Designing a minibinder against a DNA repair methyltransferase

The target is methylated-DNA--[protein]-cysteine S-methyltransferase from Methanosarcinales.

Target sequence: MRYTLSTDTLTVTVTLDHSIVKKVTLREADQSVEDVVESGVDLLDEISAYLNGGRVDFSRYAVDLEGLTDFQRRVLGKVRQIPYGVVVTYGTLARELQTSPRAIGNALSRNPAPIVIPCHRVIGKHGIGGFTSGVAIKEHLLQIEGISIDPSSNK

Starting binder: ERRIRVNPLYRLVRRPGGEGDEEKLRRARRELRKMSERQLRSALYGARALRKAARRYQGPSPEEAFYRELERIVEEVLEEKRR

Predicted starting complex, target first:
Amino acid sequence: MRYTLSTDTLTVTVTLDHSIVKKVTLREADQSVEDVVESGVDLLDEISAYLNGGRVDFSRYAVDLEGLTDFQRRVLGKVRQIPYGVVVTYGTLARELQTSPRAIGNALSRNPAPIVIPCHRVIGKHGIGGFTSGVAIKEHLLQIEGISIDPSSNK
Amino acid sequence: ERRIRVNPLYRLVRRPGGEGDEEKLRRARRELRKMSERQLRSALYGARALRKAARRYQGPSPEEAFYRELERIVEEVLEEKRR
Repeated sequence: MRYTLSTDTLTVTVTLDHSIVKKVTLREADQSVEDVVESGVDLLDEISAYLNGGRVDFSRYAVDLEGLTDFQRRVLGKVRQIPYGVVVTYGTLARELQTSPRAIGNALSRNPAPIVIPCHRVIGKHGIGGFTSGVAIKEHLLQIEGISIDPSSNK
Repeated sequence: ERRIRVNPLYRLVRRPGGEGDEEKLRRARRELRKMSERQLRSALYGARALRKAARRYQGPSPEEAFYRELERIVEEVLEEKRR
């Protein structure tokens, strides 16, 4: 089953197979979205709350990681442990997993379910870093959580 | 495929649980009164989702209480529009 949620700035598309999250995609807002007030699905209610600034822990939702390597699954598993409103660097994760920051970034690019697996909470020591759906969307997700990243303020 | 419009309440009521919560709620009421009935129904869904999430992840708390009051305000404003 496929669901699309939209705010003024962001459109989130979620693909579910029963209770398993298959895919989440993010794009800049789609002005043609028809309104549906209530979904009756816990995950969608919680994504709605999150988009409105609510503190949500998505770690309870199962995500389909088929096609990812064991290393990629370990990286995404660590990312799921980063709490709301907290950021870590690629370097910190790299040290924890005995790998390079570049390998961390490559694994994060394979995240099938952004927001649910909060890869936006991983940043560079010199700036916000990359994001598959675009740096503007990453910045917006961080702003929702009350985090400001100034790209020019790196040391 | 189901489509869900999320009303951006976070612009009205960011970071509850601190000083100024009553002022935030008064401001929210003024802005809600400017909304159409359709927008208010979407805001009601958003407020309920926020309250439920706060209860689940923080338990009984100042944040849950804030979102519960926000929900009540949206219901009041919606009732005013319905006659």

Every structure and outcome here comes from computational prediction, and none from measurement.

Problem. The first round makes the binder replacements Arg3Lys+Ile4Pro+Leu9Tyr+Arg48His. Arg3 rests against target Val33, while Ile4 pairs its backbone with target Thr4 and Ser6 and contacts Leu5 and Leu44. Leu9's backbone hydrogen-bonds to target Asn52, and Arg48 forms a salt bridge with target Glu38. What is the predicted effect on binding?

Solution. Strongly negative, so the starting design remains the incumbent, the best so far. The binder shifts, and all four positions nearly or entirely lose contact. Proline lacks the amide hydrogen used in strand pairing, which may contribute, but the replacements cannot be judged separately.

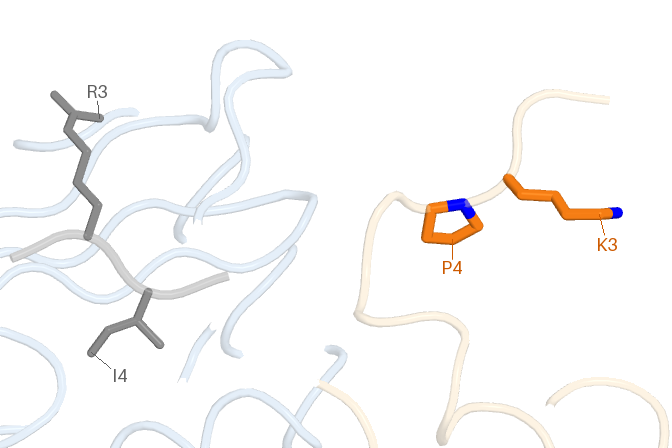
Ile4Pro and Arg3Lys, with the old binder overlaid on the new pose: old side chains are gray, new ones orange, and target residues, blue in close-ups, are too distant to appear. In every panel, a dashed line is a polar contact in that particular model; the text counts only contacts that most of the models share.

Problem. In the binder's third helix, Ala53 grazes target Ala49, Arg55 and Val56; in its fourth, Glu63 pairs with the charge of target Arg55. Should we expect Ala53Glu+Glu63Leu to gain binding?

Solution. No, a large loss is predicted. The binder cannot be placed reliably, so crowding at position 53 and the loss of a charge partner are only possible explanations.

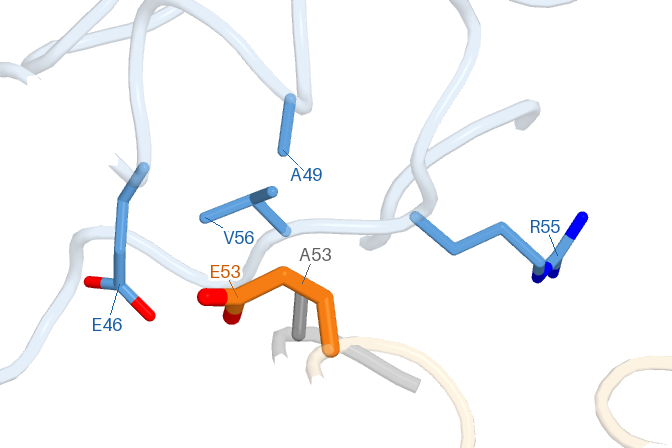
Ala53Glu with target Glu46, Ala49, Arg55 and Val56.

Problem. Tyr10, in the binder's first helix, leans on target Asn52. How does Tyr10Leu fare against the incumbent?

Solution. It fares better in the prediction and is kept. Leucine retains the contact, and binder Arg14 gains a hydrogen bond to the backbone of target Gln143. A smaller side chain may let the helix settle more comfortably.

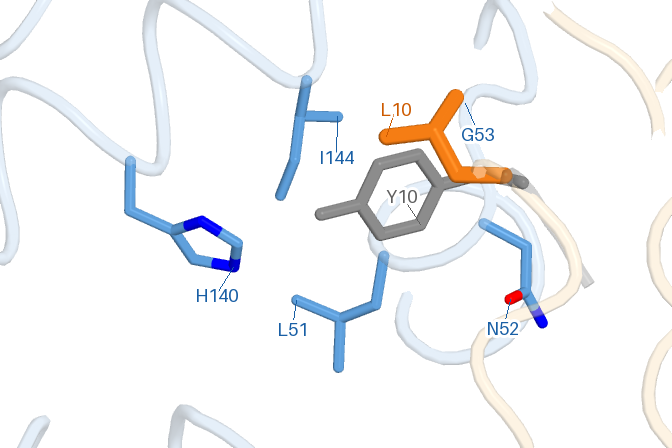
Tyr10Leu with target Leu51, Asn52, Gly53, His140 and Ile144.

Problem. Pro8Ser+Pro60Ala replaces two binder loop prolines. Pro8 brushes target Asp8 and Asn52, while Pro60 has no lasting partner. What is the predicted effect?

Solution. Positive, and both are carried forward. Neither new residue makes much contact, but binder Lys52 gains salt bridges to target Asp42 and Asp45, and binder Tyr45 hydrogen-bonds to target Ser48. Freer loops may allow this adjustment, though either replacement could be responsible.

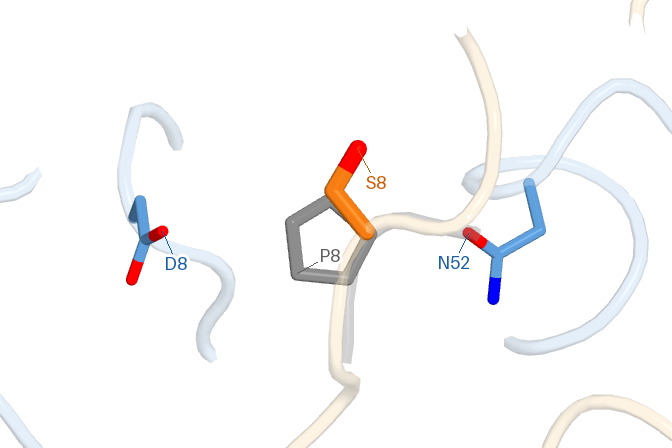
Pro8Ser with target Asp8 and Asn52.

Problem. Binder Tyr57, in the third helix, lies against target Glu46, Val56 and Asp57, hydrogen-bonding to Glu46, Arg60 and the Asp57 backbone. Binder Gln58 contacts target Arg55 and bonds to its backbone. Is Tyr57Glu+Gln58Ile a gain-of-binding variant?

Solution. No, predicted binding falls sharply. Of these contacts, only the bond to the Asp57 backbone survives. Glutamate probably suits this site poorly, lacking a ring and bringing negative charge near two target acids, although Ile58 may share the blame.

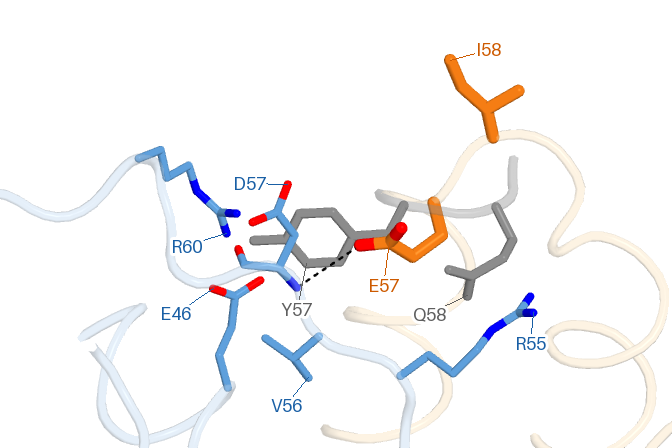
Tyr57Glu+Gln58Ile with target Glu46, Arg55, Val56, Asp57 and Arg60.

Problem. Binder Leu9 and Leu10 contact target Asn52, with Leu10 also reaching target Ile144. Binder Arg14 bonds to the target's Gln143 backbone, and binder Tyr67 skims target Gly53 and Gly54. How does Leu9Ala+Leu10Ile+Arg14Lys+Tyr67Leu fare?

Solution. It is predicted to fare worse. Ala9 and Leu67 make no consistent contact, Ile10 keeps only Asn52, and Lys14 loses the hydrogen bond. Together, the shorter side chains seem to cover this patch less well.

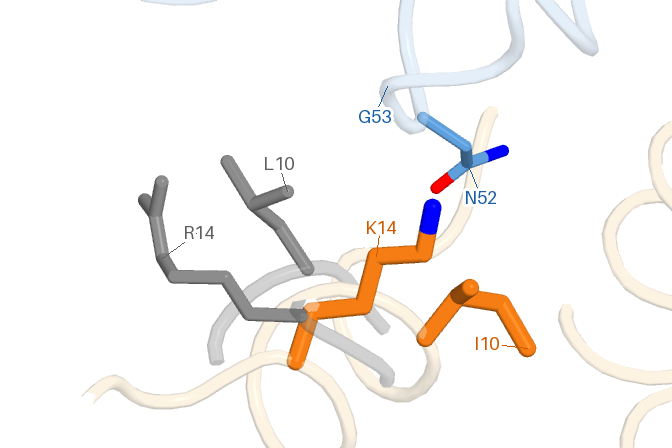
Arg14Lys and Leu10Ile with target Asn52 and Gly53, the old binder overlaid on the new pose.

Problem. Binder Glu1 hydrogen-bonds to target Thr4, and binder Tyr57 holds its network around target Glu46 and Arg60. What does Glu1Gln+Tyr57Thr do to binding?

Solution. The computed effect is negative. Gln1 rests on target Arg2, while Thr57 bonds only to the backbone of target Arg55. Threonine has a hydroxyl but probably lacks tyrosine's reach; the share due to Gln1 is unknown.

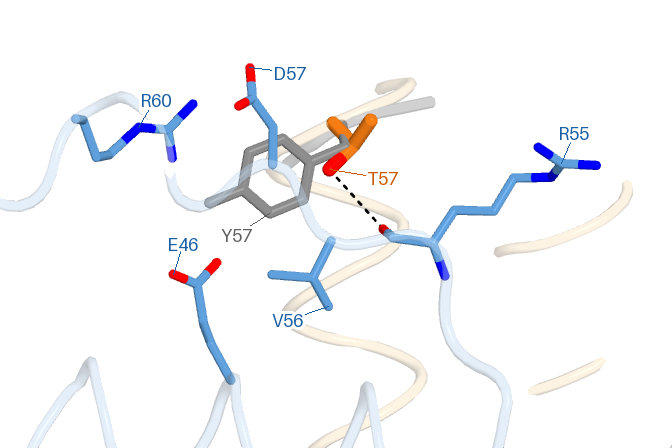
Tyr57Thr with target Glu46, Arg55, Val56, Asp57 and Arg60.

Problem. Binder Arg48 now has no regular partner. Binder Arg56 forms salt bridges with target Asp42 and Glu46, but sits near the like charge of target Arg60. Does Arg48Lys+Arg56Gln gain binding?

Solution. No, it loses heavily in the prediction. Gln56 only grazes target Glu46 and Arg60, and binder Tyr57 also loses its hold on Glu46. The salt bridges likely outweigh any repulsion from Arg60, though position 56 is not tested alone.

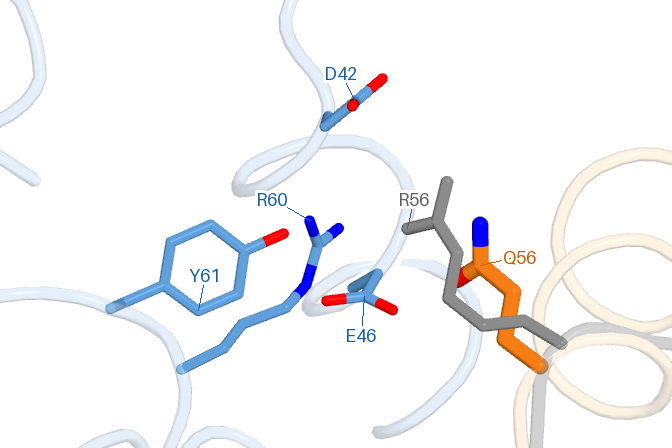
Arg56Gln with target Asp42, Glu46, Arg60 and Tyr61.

Problem. Binder Gln58 lies along target Arg55 and bonds to its backbone. How does Gln58Gly compare with the incumbent?

Solution. Its predicted binding is worse. Both interactions disappear, and neighbouring Tyr57 loses target Glu46. Glycine offers no side chain and favors helices poorly, so it may loosen this end of the third helix.

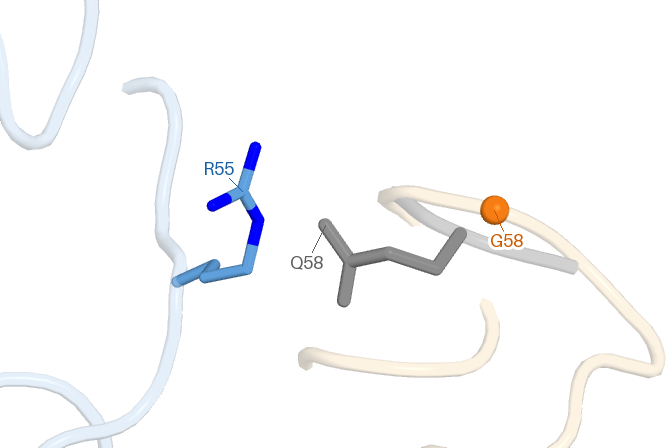
Gln58Gly with target Arg55.

Problem. Ile4, in the binder's strand, pairs with target Thr4 and Ser6 and nestles against the hydrophobic Leu5 and Leu44. What is the predicted effect of Ile4Gln?

Solution. Neutral, so the incumbent stays. The binder shifts, leaving Gln4 in faint contact with target Asp8, while binder Arg3 bonds to the backbones of target Asp30 and Val33. The new arrangement may compensate for the lost pairing.

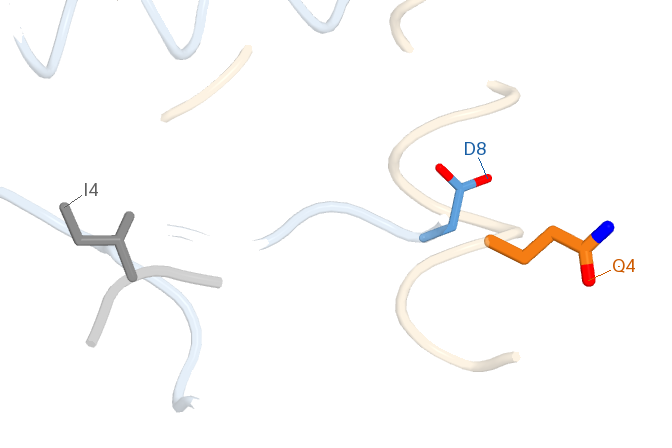
Ile4Gln with target Asp8, the old binder overlaid on the new pose.

Problem. Binder Arg2 contacts target Met1 and Tyr3 and pairs its backbone with target Arg2 and Thr4. Binder Arg56 bridges target Asp42 and Glu46. Should Arg2Gly+Arg56Tyr count as a gain?

Solution. No, it loses predicted binding. Gly2 preserves only the backbone pairing, and Tyr56 lies against target Arg60 without the salt bridges. Either loss could explain the result.

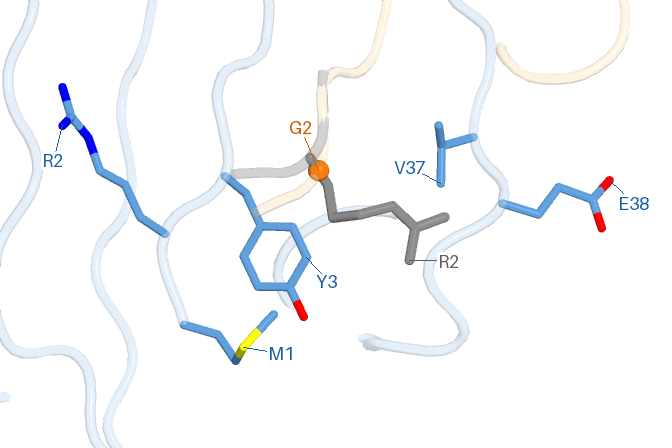
Arg2Gly with target Met1, Arg2, Tyr3, Val37 and Glu38.

Problem. Binder Val6, just past the strand, pairs with target Ser6 and touches Leu5, Thr7 and Ser48. Binder Gln58 engages target Arg55. How does Val6Leu+Gln58Tyr fare?

Solution. About equally in the prediction, and neither is kept. Leu6 trades target Leu5 for Leu51, while Tyr58 still contacts and hydrogen-bonds to Arg55. Both appear to do much the same work as their predecessors.

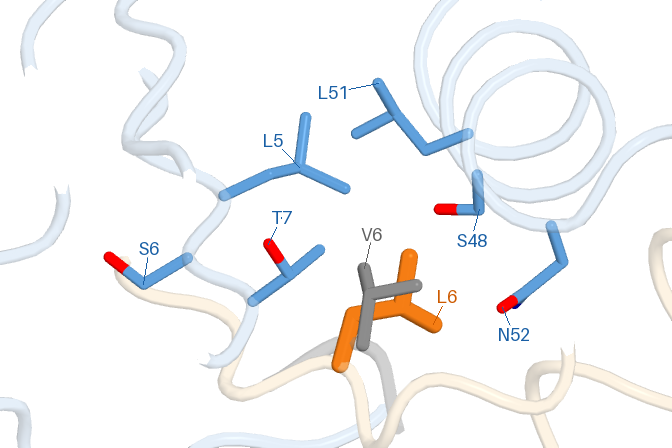
Val6Leu with target Leu5, Ser6, Thr7, Ser48 and Leu51.

Problem. From the binder's first helix, Arg14 bonds to the backbone of target Gln143. What is the effect of Arg14Pro?

Solution. Neutral, as modelled, and the incumbent stands. Pro14 has no lasting contact, but binder Arg15 now bonds to target Tyr84 and the backbones of Gly53 and Ile144, perhaps making up the difference.

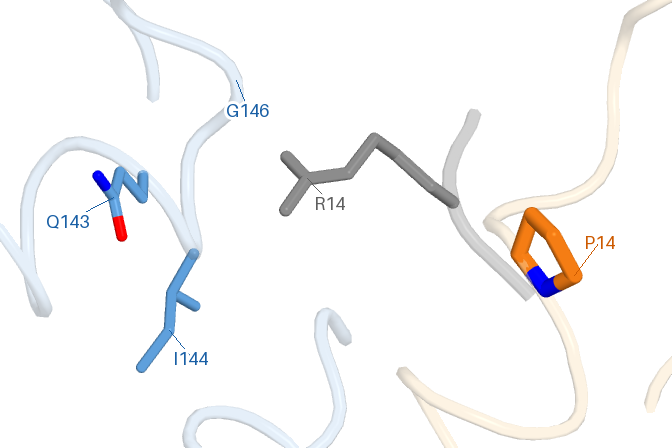
Arg14Pro with target Gln143, Ile144 and Gly146.

Problem. Leu50, in the binder's third helix, sits against target Ala49 and Asn52. Is Leu50Phe a gain-of-binding variant?

Solution. No, predicted binding drops. The ring reaches target Asn52 and Gly54 but leaves Ala49, and binder Tyr45 no longer rests on target Asp45. The extra bulk may disturb how the helix sits.

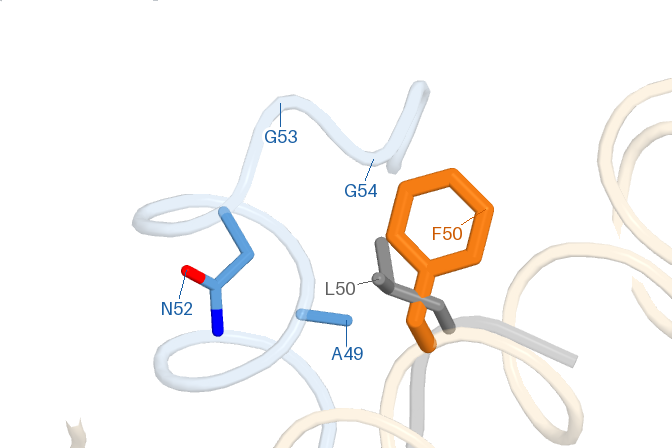
Leu50Phe with target Ala49, Asn52, Gly53 and Gly54.

Problem. Binder Tyr57 spans target Glu46, Val56, Asp57 and Arg60. How does Tyr57Asn fare on its own?

Solution. Worse, by prediction. Asn57 merely brushes target Arg55, and binder Gln58 and Glu63 lose their bonds to that residue. This round isolates position 57 and suggests that a short polar group cannot replace the ring and its far-reaching hydroxyl.

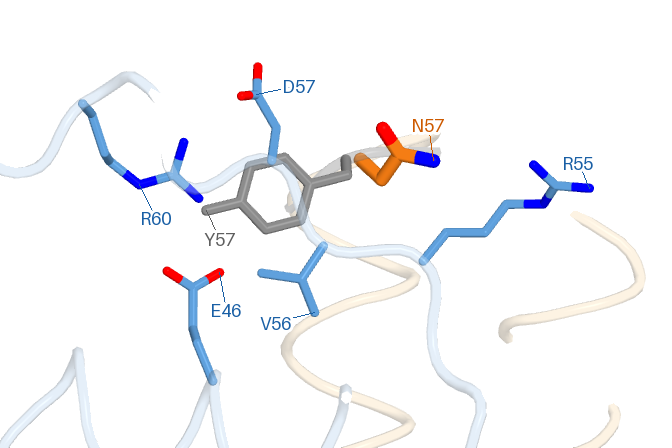
Tyr57Asn with target Glu46, Arg55, Val56, Asp57 and Arg60.

Problem. Binder Asn7 bonds through its loop backbone to target Asn52, and binder Arg14 reaches the target's Gln143 backbone. What is the predicted effect of Asn7Gln+Arg14Gln?

Solution. Positive, and both join the incumbent. Gln7 keeps its bond, Gln14 bonds to the backbone of target Ile144, and binder Arg56 gains contact with target Arg60. A neutral amide can serve a backbone partner well, but these modest changes do not clearly explain the gain.

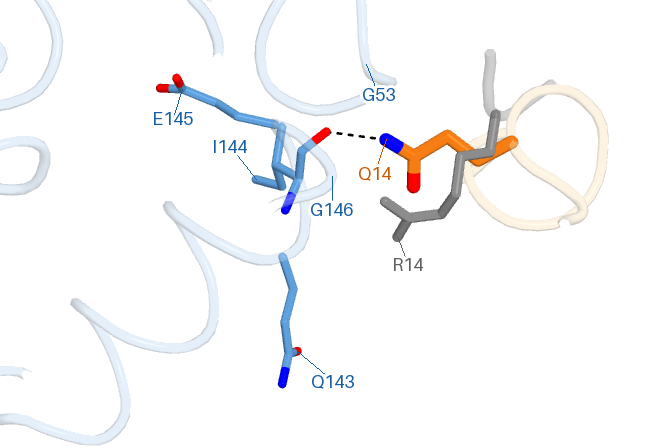
Arg14Gln with target Gly53, Gln143, Ile144, Glu145 and Gly146.

Problem. Binder Leu50 still contacts target Ala49 and Asn52. Does swapping in its isomer, Leu50Ile, gain binding?

Solution. No, a loss is predicted. Ile50 keeps both partners and adds target Gly54, so the contacts offer little explanation. Since phenylalanine also loses, leucine's particular shape may fit best.

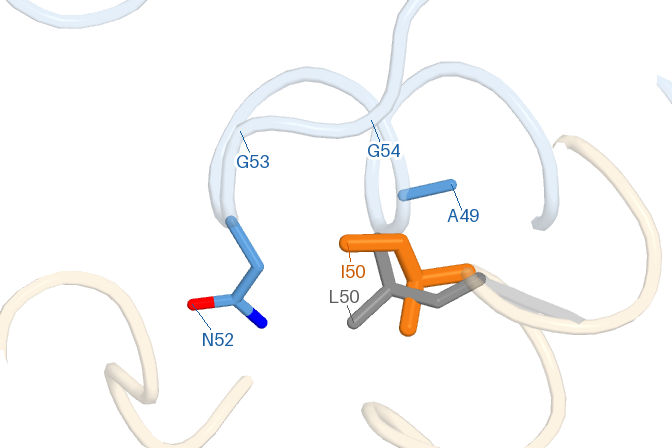
Leu50Ile with target Ala49, Asn52, Gly53 and Gly54.

Problem. Lys24, in the binder's second helix, makes no sustained contact with the target. How does Lys24Ala fare?

Solution. About equally, as computed, so the incumbent is unchanged. Alanine finds no partner either, consistent with a position outside the interface, although binder Gln58 and Glu63 lose bonds to target Arg55.

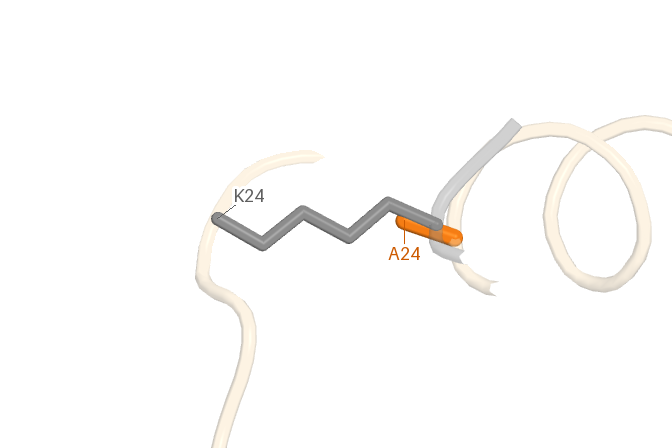
Lys24Ala, with no target residue near enough to draw.

Problem. Binder Arg5 forms a salt bridge from the strand to target Asp8, and binder Gly46, in the third helix, grazes target Asn52. Binder Leu12 and Lys24 lack regular partners. What is the predicted effect of Arg5Asn+Leu12Val+Lys24Ala+Gly46Val?

Solution. Positive, and all four are kept. Asn5 contacts target Val33 and pairs its backbone with target Asp35. Val46 settles against target Asn52, and binder Val13 meets target Gly53, while Val12 and Ala24 remain unengaged. Added pairing and a filled gap plausibly help, but no single replacement can claim the credit.

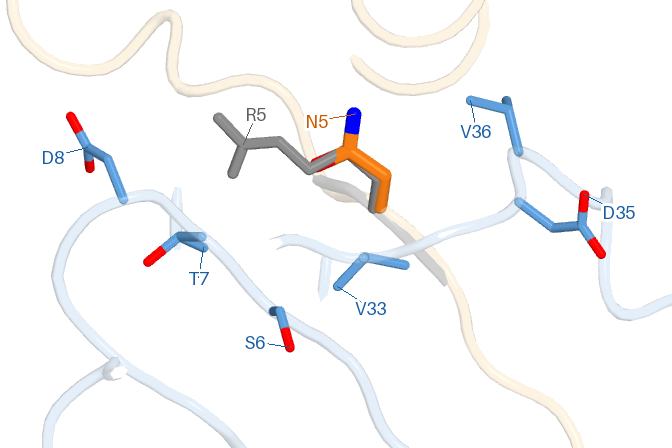
Arg5Asn with target Ser6, Thr7, Asp8, Val33, Asp35 and Val36.

This incumbent is the best design overall, predicted to bind far better than the start. It carries Arg5Asn+Asn7Gln+Pro8Ser+Tyr10Leu+Leu12Val+Arg14Gln+Lys24Ala+Gly46Val+Pro60Ala.

Final binder: ERRINVQSLLRVVQRPGGEGDEEALRRARRELRKMSERQLRSALYVARALRKAARRYQGASPEEAFYRELERIVEEVLEEKRR

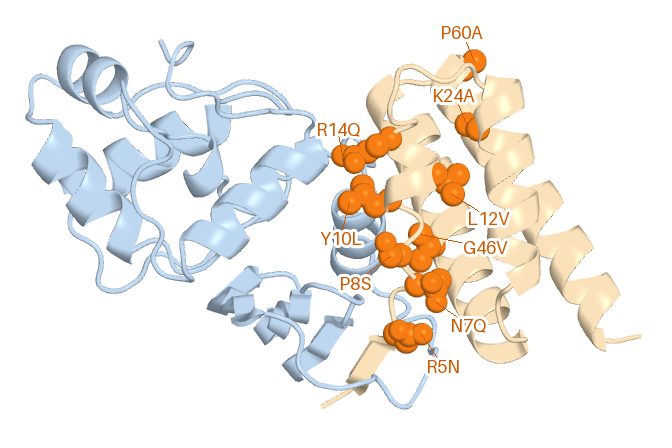
The final complex, with the target pale blue, the binder pale orange and side chains that differ from the start as orange spheres.

What, then, does this target want? The predictions favor a third helix that answers the target's acidic Asp42, Asp45 and Glu46 with positive charges at binder positions 52 and 56 and hydrogen-bonding tyrosines at 45 and 57. They favor leucine at 50, against target Ala49 and Asn52, and a side chain at 58, such as glutamine, that can lie along target Arg55.

Around target Asn52, the favored design places moderately sized hydrophobic residues, Leu10 and Val46, while its Gln14 bonds to the target backbone at Gln143 and Ile144. Binder positions 2, 4 and 6 pair with the target's first strand through their backbones, although a shifted arrangement does about as well. The predictions argue against short polar residues at binder position 57, glycine at 58, and phenylalanine or isoleucine at 50. With less certainty, because these come in combinations, they also discourage proline at 4, an uncharged residue at 56, and glutamate at 53 together with leucine at 63.